# Nanobody mutants against a Corynebacterium single-stranded DNA-binding protein

The target was a single-stranded DNA-binding protein from an unclassified Corynebacterium, possibly one domain of it.

Target sequence: MPMHIMTTLVGHLTETPTLIKTKNSHLCKLRLASSRRVRRSHMHENVIANSDTEWVDTDTLFIDVECWGQLALNAKQSLIKGRPVLVHGYIFTQSWIDKETQQSRSKAVMRAHYIGLELSRYVVGSRKSLAGETTYSSYDELPVPHSSELPEIDIDYSSQEDNVRIGV

Starting nanobody, numbered sequentially along the chain: EVQLQESGGGLVQAGGSLRLSCAASGSISDFLMIGWYRQAPGKQREVVAVILGKTIKNYVDSVKGRFTISRDNAKNTVYLQMNSLKPEDTAVYYCNVAGGGKDASAEWGKGTLVTVSS

Predicted complex (target, then binder):
């Protein structure tokens, strides 16, 4: 029985996704530039973390990502070049014979089971997709929540003294 | 077209350790994925451990905590340290590399046999 290594990658799209209709489904192809960022203090004992804590990239990779079915349709409708994403799935090897050289070729490809917009820099509008939906308006026209102001604050600790417990 | 040669297999009792090596004929520093795979008799080849990019390491659940993948780019060599070996780890082990584009490939080598006796 084949085993899969599940992986989560965070990064941004280097190009707008390509949507392909197959006989029985839809395939969306994405290209992800992924890097892992850590605080400088987590990398080495010699890093001075207290005075100048900053995030640094430790590993950057580029990988092709595929997703299928309704996820493929939703990804094409929701994402464009430059969007930050989180992708969870497994990585496999595609192999083929190069027609010109007759040599075996292979590359690593990620099959995504989950794709999310990474929200550190984007406010997003959304709607629930309809099953089998193939027609869409521009994703630039999807509504965001109607507020030009900061969202309503549910709990405000800014006027509290010391010893406030948050999240417990 | 990088050639790969696996070594370090052998017969070992359950609970023992082995270190596998994979010598590459050229630079491995630019490959997107470097991995170890295994094929038990009558089964399909399965992934065991991979390095993605430079630092991201992932393992199949059955070997987590027991196996460690690593590489030495200066020697163009990939390693698999296998500890706490079990009879179910018995297989032919292969390494392979893959790029992020169409130009990066390697042929599968002959593999190295690991036999774990109970």
């Amino acid at each position: 029985m084949p085993m899969h290594i599940m992986t989560t990658l965070v990064g941004h799209l280097t190009e707008t996704p390509t949507l392909i209709k197959t006989k029985n489904s839809h395939l969306c192809k994405l290209r992800l530039a992924s890097s892992r960022r850590v605080r400088r203090s987590h990398m080495h004992e010699n890093v001075i973390a207290n005075s100048d804590t900053e995030w640094v990239d430790t590993d950057t990779l580029f990988i092709d990502v595929e997703c299928w079915g309704q996820l493929a349709l939703n990804a094409k409708q929701s994402l464009i070049k430059g969007r930050p994403v989180l992708v969870h799935g497994y990585i496999f090897t595609q192999s083929w014979i190069d027609k010109e050289t007759q040599q075996s070729r292979s590359k690593a490809v990620m099959r995504a089971h989950y794709i999310g917009l990474e929200l550190s820099r984007y406010v997003v509008g959304s709607r629930k997709s309809l099953a089998g939906e193939t027609t869409y308006s521009s994703y630039d026209e999807l509504p965001v929540p109607h507020s030009s102001e900061l969202p309503e604050i549910d709990i405000d600790y800014s006027s509290q003294e010391d010893n406030v417990r948050i999240g417990v | 077209e990088v050639q790969l040669q696996e070594s370090g297999g052998g017969l070992v009792q359950a609970g023992g350790s082995l270190r596998l090596s994979c010598a590459a004929s050229g630079s491995i520093s630019d490959f997107l994925m470097i991995g170890w795979y295994r094929q038990a008799p009558g089964k399909q080849r399965e992934v065991v451990a991979v390095i993605l990019g430079k630092t991201i390491k992932n393992y199949v659940d059955s070997v987590k905590g027991r196996f460690t993948i690593s590489r030495d780019n200066a020697k163009n060599t990939v390693y698999l340290q296998m500890n706490s070996l079990k009879p179910e780890d018995t297989a032919v082990y292969y390494c392979n590399v893959a790029g992020g584009g169409k130009d990066a490939s390697a042929e599968w080598g002959k593999g190295t046999l690991v036999t774990v006796s109970s």

All structures and binding effects described here came from computation, and none was measured.

## Mutant 1: Ala104 to Thr and Ser105 to Asp

The binder's Ala104 and Ser105, in CDR3, became Thr and Asp. Neither had known contacts, since the starting nanobody could not be placed reliably on the target. Applied to the parent sequence, the pair was predicted to disfavor binding. The mutant also lacked a dependable pose, leaving no structural explanation.

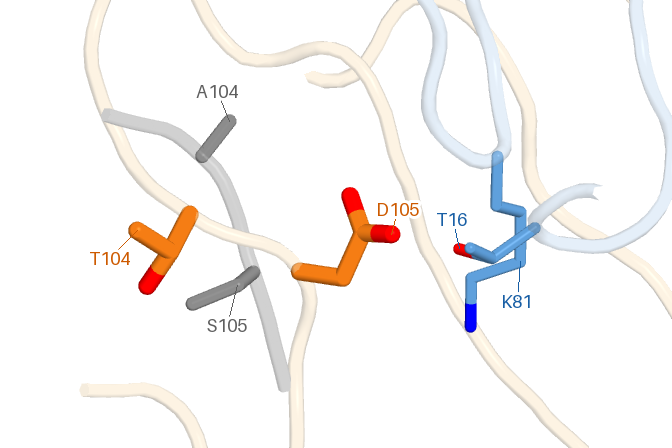
Ala104 to Thr and Ser105 to Asp near target Thr16 and Lys81, with the old binder laid onto the new pose, old side chains gray, new ones orange and target residues blue. Only one of the repeated predictions is pictured each time, with dashes for its possible hydrogen bonds; a bond that most other predictions lack is treated as absent in the text.

## Mutant 2: Gly99 to Glu

The binder's Gly99, in CDR3 and without an established partner, became Glu. The computed effect on binding was negative. The placement remained uncertain, so the loss could not be traced to the added charge or bulk.

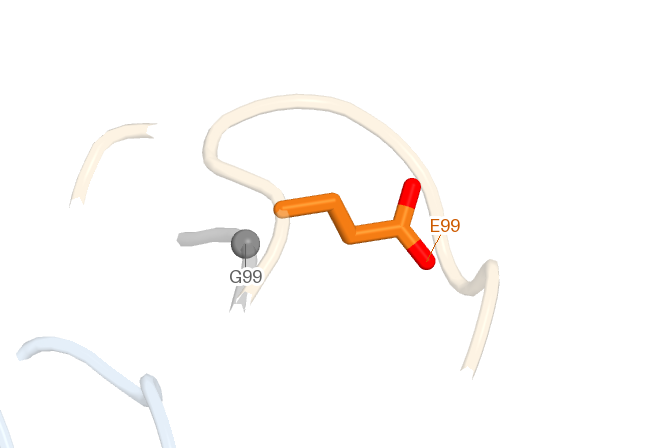
Gly99 to Glu, with the old binder laid onto the new pose and no target residue near enough to draw.

## Mutant 3: Leu52 to Phe and Ser105 to Thr

The binder's Leu52 in CDR2 became Phe, and its Ser105 became Thr; neither had assignable contacts. With both applied, contact with the target was expected to weaken. No trustworthy pose emerged to explain why.

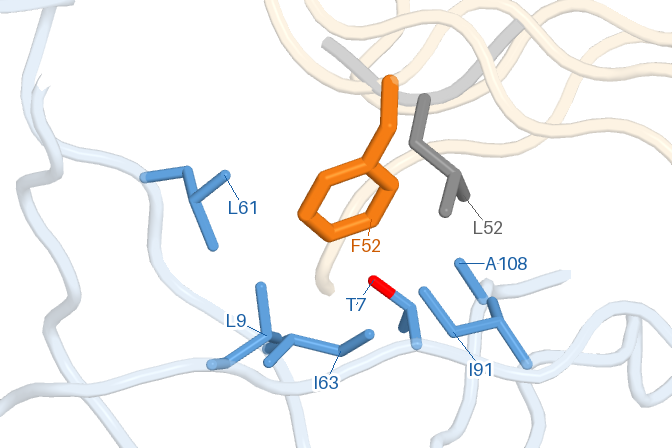
Leu52 to Phe, with target Thr7, Leu9, Leu61, Ile63, Ile91 and Ala108.

## Mutant 4: Gly53 to Ser

The binder's Gly53, a CDR2 residue with no defined contacts, became Ser. Next to the parent sequence, this mutant was predicted to bind worse. Serine restricts the backbone more than glycine does, but the still uncertain pose left the cause open.

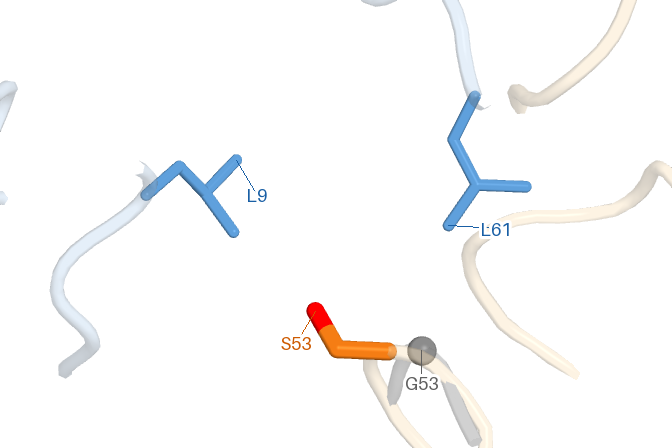
Gly53 to Ser near target Leu9 and Leu61, with the old binder laid onto the new pose.

## Mutant 5: Leu52 to Met and Tyr59 to Leu

In the binder's CDR2, Leu52 became Met and Tyr59 became Leu, neither having a known partner. Applied together, they disfavored binding in the model. The complex again failed to settle, and the starting sequence remained the parent.

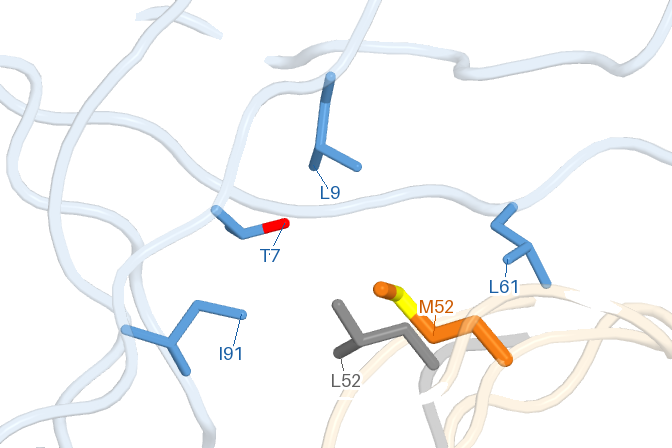
Leu52 to Met, with target Thr7, Leu9, Leu61 and Ile91.

## Mutant 6: Val50 to Ile

The binder's Val50, in CDR2 and with no assignable contact, became Ile. The predicted effect on binding was positive. The nanobody now took a defined position, with Ile50 against Ile5 in the target's N-terminal loop. The extra carbon probably gave a closer fit between these branched, nonpolar side chains. This mutant became the parent sequence.

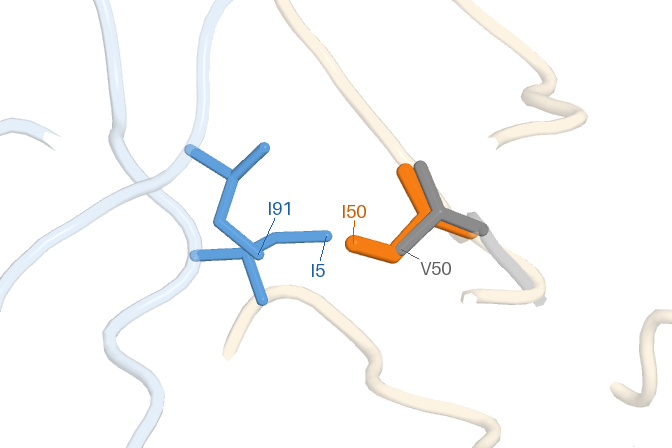
Val50 to Ile, with target Ile5 and Ile91.

## Mutant 7: Met33 to Leu

The binder's Met33, in CDR1, rested against target Ala108 and was changed to Leu. With this mutation, contact with the target was expected to strengthen greatly. Leu33 kept Ala108 and also reached target Ile91, both on strands. Branched and less flexible than methionine, leucine plausibly filled this hydrophobic patch better. Leu33 was carried forward alongside Ile50.

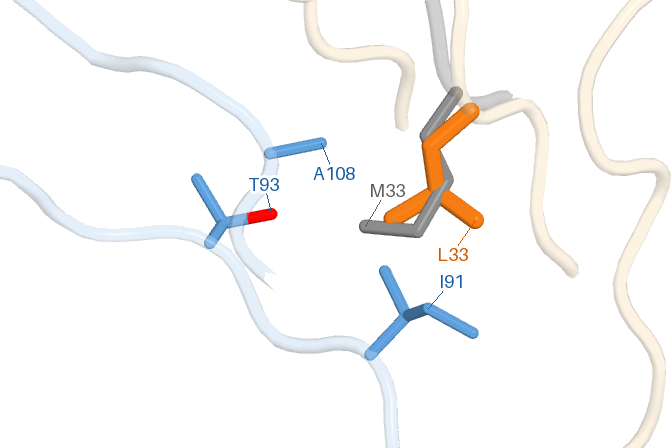
Met33 to Leu, with target Ile91, Thr93 and Ala108.

## Mutant 8: Thr55 to Ile

The binder's Thr55, in CDR2, lay against target Asp59 and hydrogen-bonded to it; it became Ile. Next to the parent sequence, the mutant was modelled as binding worse. Ile55 touched Asp59 and target Arg36 but made no hydrogen bond. The added packing apparently did not make up for taking a hydroxyl away from the carboxylate.

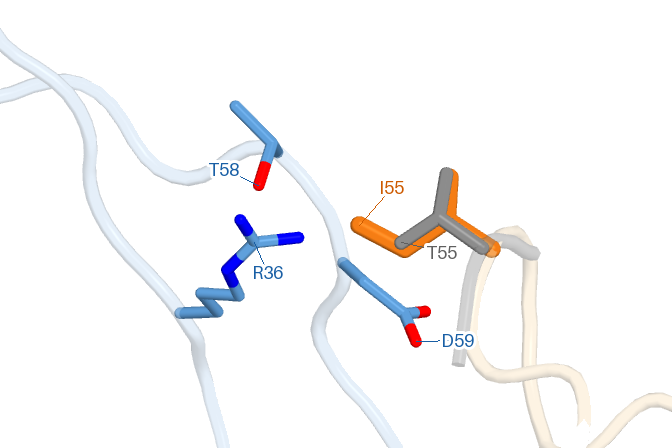
Thr55 to Ile, with target Arg36, Thr58 and Asp59.

## Mutant 9: Gly101 to His and Ala104 to Thr

In the binder's CDR3, Gly101 became His and Ala104 became Thr. The glycine had grazed target Ser106 and Lys107, and the alanine target Arg105 and Ser106. Applied to the parent sequence, the pair was predicted to disfavor binding strongly. The defined pose was lost. Larger residues may have distorted the loop, though their effects could not be separated.

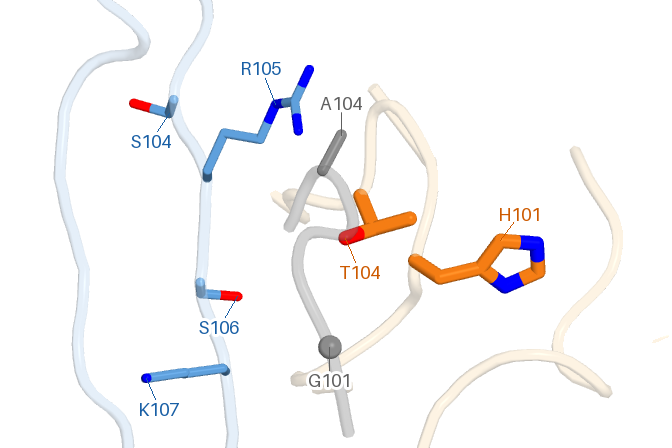
Gly101 to His and Ala104 to Thr, with target Ser104, Arg105, Ser106 and Lys107.

## Mutant 10: Tyr59 to His

The binder's Tyr59, which only brushed target Ile5, became His. The computed effect on binding was strongly negative, and the nanobody could no longer be placed reliably. So slight a contact did not explain this. The tyrosine might instead have supported the nanobody's own structure beside Ile5.

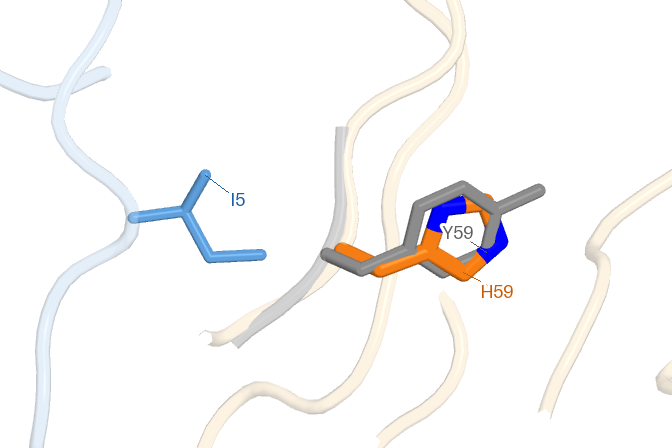
Tyr59 to His near target Ile5, with the mutant laid onto the earlier design's pose.

## Mutant 11: Gly101 to Ala

The binder's Gly101, in light contact with target Ser106 and Lys107, became Ala. With this mutation, contact with the target was expected to weaken sharply. Ala101 found no stable partner, and binder Gly99 lost its backbone hydrogen bond to target Ala108. That one methyl group did so much suggested that CDR3 needed a backbone shape, or a tight clearance, that only glycine allowed. This also fitted mutant 9.

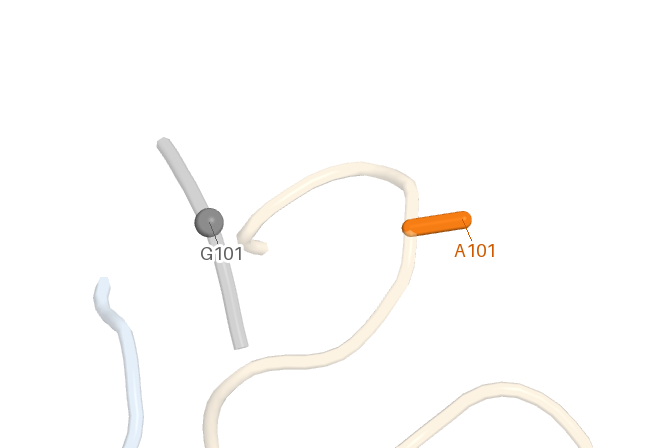
Gly101 to Ala, with the old binder laid onto the new pose and no target residue within drawing range.

## Mutant 12: Leu52 to Ala

The binder's Leu52, nestled against target Leu9, Leu61 and Ile91, became Ala. Next to the parent sequence, this mutant was predicted to bind far worse. No dependable pose remained, probably because alanine was too short to cover this hydrophobic cluster. Phe and Met had not helped in mutants 3 and 5, hinting that shape also mattered, although each came with a second mutation in a poorly placed parent.

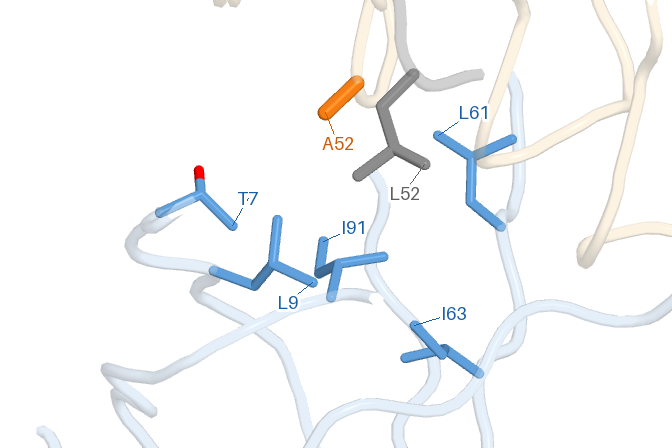
Leu52 to Ala, with target Thr7, Leu9, Leu61, Ile63 and Ile91.

## Mutant 13: Gly99 to Tyr and Asp103 to Gly

In the binder's CDR3, Gly99 became Tyr and Asp103 became Gly. Gly99 had shared a backbone hydrogen bond with target Ala108, while Asp103 had skimmed target Arg105 and Ser106. Applied to the parent sequence, the pair favored binding in the model.

Tyr99 kept the bond to Ala108, and Gly103 formed a backbone hydrogen bond with target Ser106. Binder Ser105 also came to rest on target Ser104, bonding backbone to backbone. CDR3 thus seemed to pair more fully with the target strand, perhaps helped by glycine's flexibility, but neither mutation was tested alone. Both entered the parent sequence.

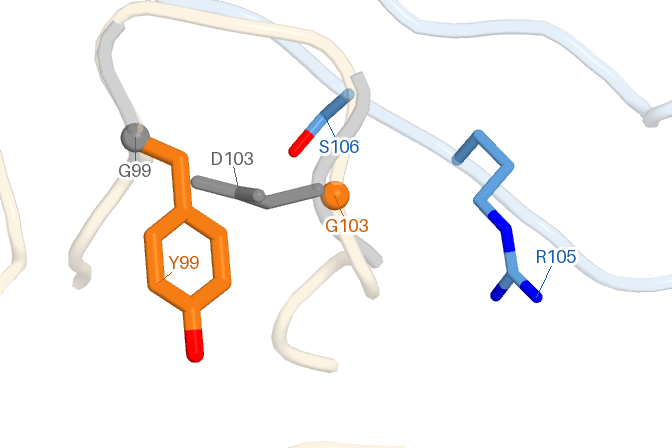
Gly99 to Tyr and Asp103 to Gly, with target Arg105 and Ser106.

## Mutant 14: Thr55 to Tyr

The binder's Thr55, the hydrogen-bond partner of target Asp59, became Tyr. The predicted effect on binding was negative. Tyr55 still lay against Asp59 but lost the bond, and new contacts from binder Tyr37 and Val47 to target Met3 did not compensate. Taken with mutant 8, this suggested that the site needed a hydroxyl on a short side chain, with tyrosine's held too far out.

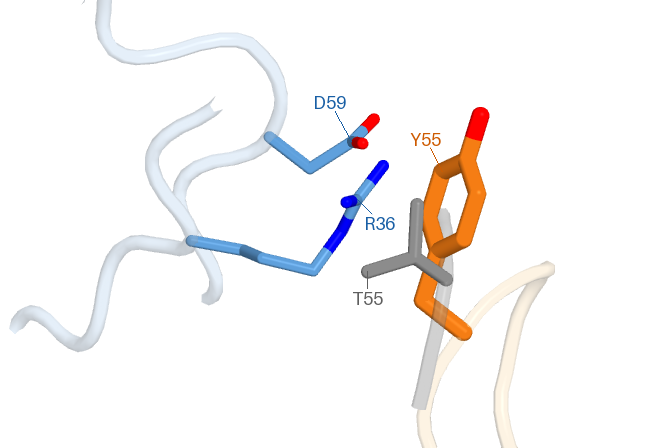
Thr55 to Tyr, with target Arg36 and Asp59.

## Mutant 15: Ser105 to Ala

The binder's Ser105 became Ala. The serine had lain against target Ser104 and Arg105, hydrogen-bonding to Ser104 through both backbone and side chain. With this mutation, contact with the target was expected to persist essentially unchanged. Ala105 lost the side-chain bonds but kept the backbone bond and the packing, so the hydroxyl appeared dispensable. The parent sequence retained Ser105.

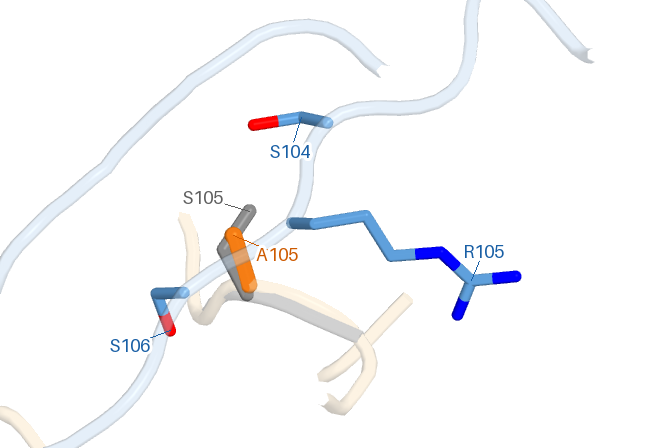
Ser105 to Ala, with target Ser104, Arg105 and Ser106.

## Mutant 16: Leu32 to Ile and Gly101 to Glu

The binder's Leu32 in CDR1 became Ile, and its Gly101 became Glu. The leucine had pressed against target Leu61, Ile63 and Ala108, while the glycine sat lightly by target Ser106 and Lys107. Next to the parent sequence, the mutant was computed to bind far worse, and its placement became unreliable. Given mutant 11, losing Gly101 could have been enough, so the effect of Ile32 stayed unknown.

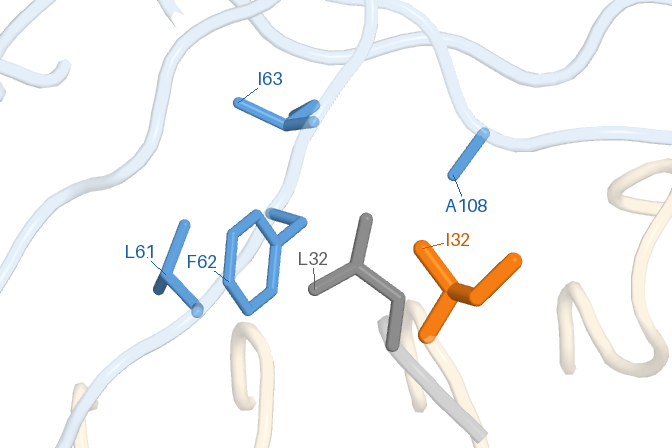
Leu32 to Ile near target Leu61, Phe62, Ile63 and Ala108, with the mutant laid onto the earlier design's pose.

## Mutant 17: Ile50 to Val and Ser105 to Thr

The binder's Ile50, which touched target Ile5, returned to Val, and its Ser105, which met target Ser104 and Arg105, became Thr. Applied to the parent sequence, the pair was predicted to disfavor binding. Val50 still reached Ile5. Thr105 kept a hydrogen bond and packing with Ser104 but lost the backbone pairing and the Arg105 contact. Either a looser fit at position 50, consistent with mutant 6, or threonine's branching could have contributed.

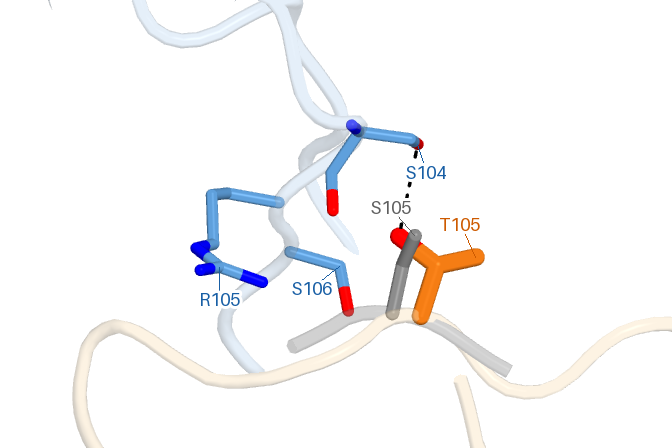
Ser105 to Thr, with target Ser104, Arg105 and Ser106.

## Mutant 18: Gly103 to Arg and Ser105 to Gly

The binder's Gly103 became Arg and its Ser105 became Gly. Their backbones had been hydrogen-bonded to target Ser106 and Ser104, respectively. The modelled effect on binding was negative. Both bonds disappeared, and each new residue merely grazed Ser106. The loop had probably peeled away from the strand, whether through bulk at position 103, added flexibility at 105, or both.

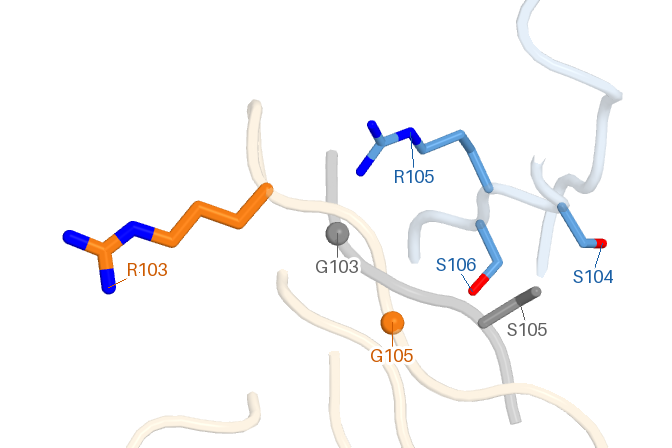
Gly103 to Arg and Ser105 to Gly, with target Ser104, Arg105 and Ser106.

## The best design and the target's preferences

Mutant 13 was the best overall, carrying Met33 to Leu, Val50 to Ile, Gly99 to Tyr and Asp103 to Gly. It was predicted to bind far better than the starting nanobody, with moderate confidence in the modelled interface.

Final sequence: EVQLQESGGGLVQAGGSLRLSCAASGSISDFLLIGWYRQAPGKQREVVAIILGKTIKNYVDSVKGRFTISRDNAKNTVYLQMNSLKPEDTAVYYCNVAYGGKGASAEWGKGTLVTVSS

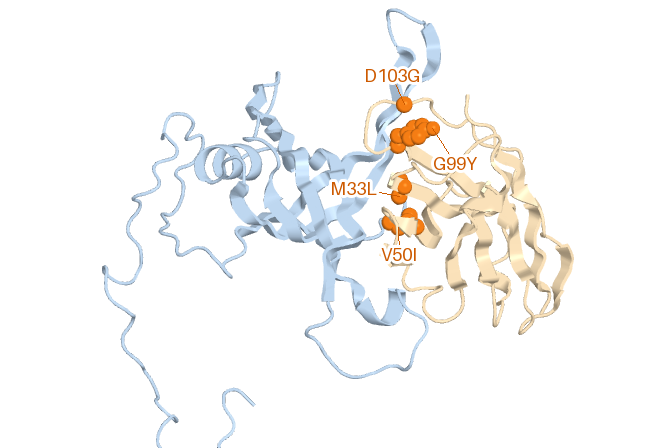
The whole final complex, with the target pale blue, the binder pale orange and side chains that differ from the start as orange spheres.

The predictions favored aliphatic side chains over the target's hydrophobic strands. Binder Leu32, Leu33 and Leu52 together covered target Leu9, Leu61, Ile63, Ile91 and Ala108, with the clearest support for leucine at 33 and 52. Target Ile5 suited isoleucine at binder position 50, joined by Val47, Asn58 and Val60.

At the polar edge, the models preferred a short hydroxyl side chain, binder Thr55, facing target Asp59. Binder Asn58 also hydrogen-bonded to target Thr7, and binder Lys102 formed a salt bridge with target Asp98 while lying against Trp96 and Arg105, though neither position was varied.

Along the target strand from Ser104 to Ala108, the predictions favored backbone pairing by binder residues 99, 103 and 105. This worked best with Tyr99 and Gly103 together, glycine at 101, and serine or alanine at 105. They argued against adding a side chain at binder position 101, shrinking Leu52, replacing Tyr59 with histidine, or trading the Thr55 hydrogen bond for bulk.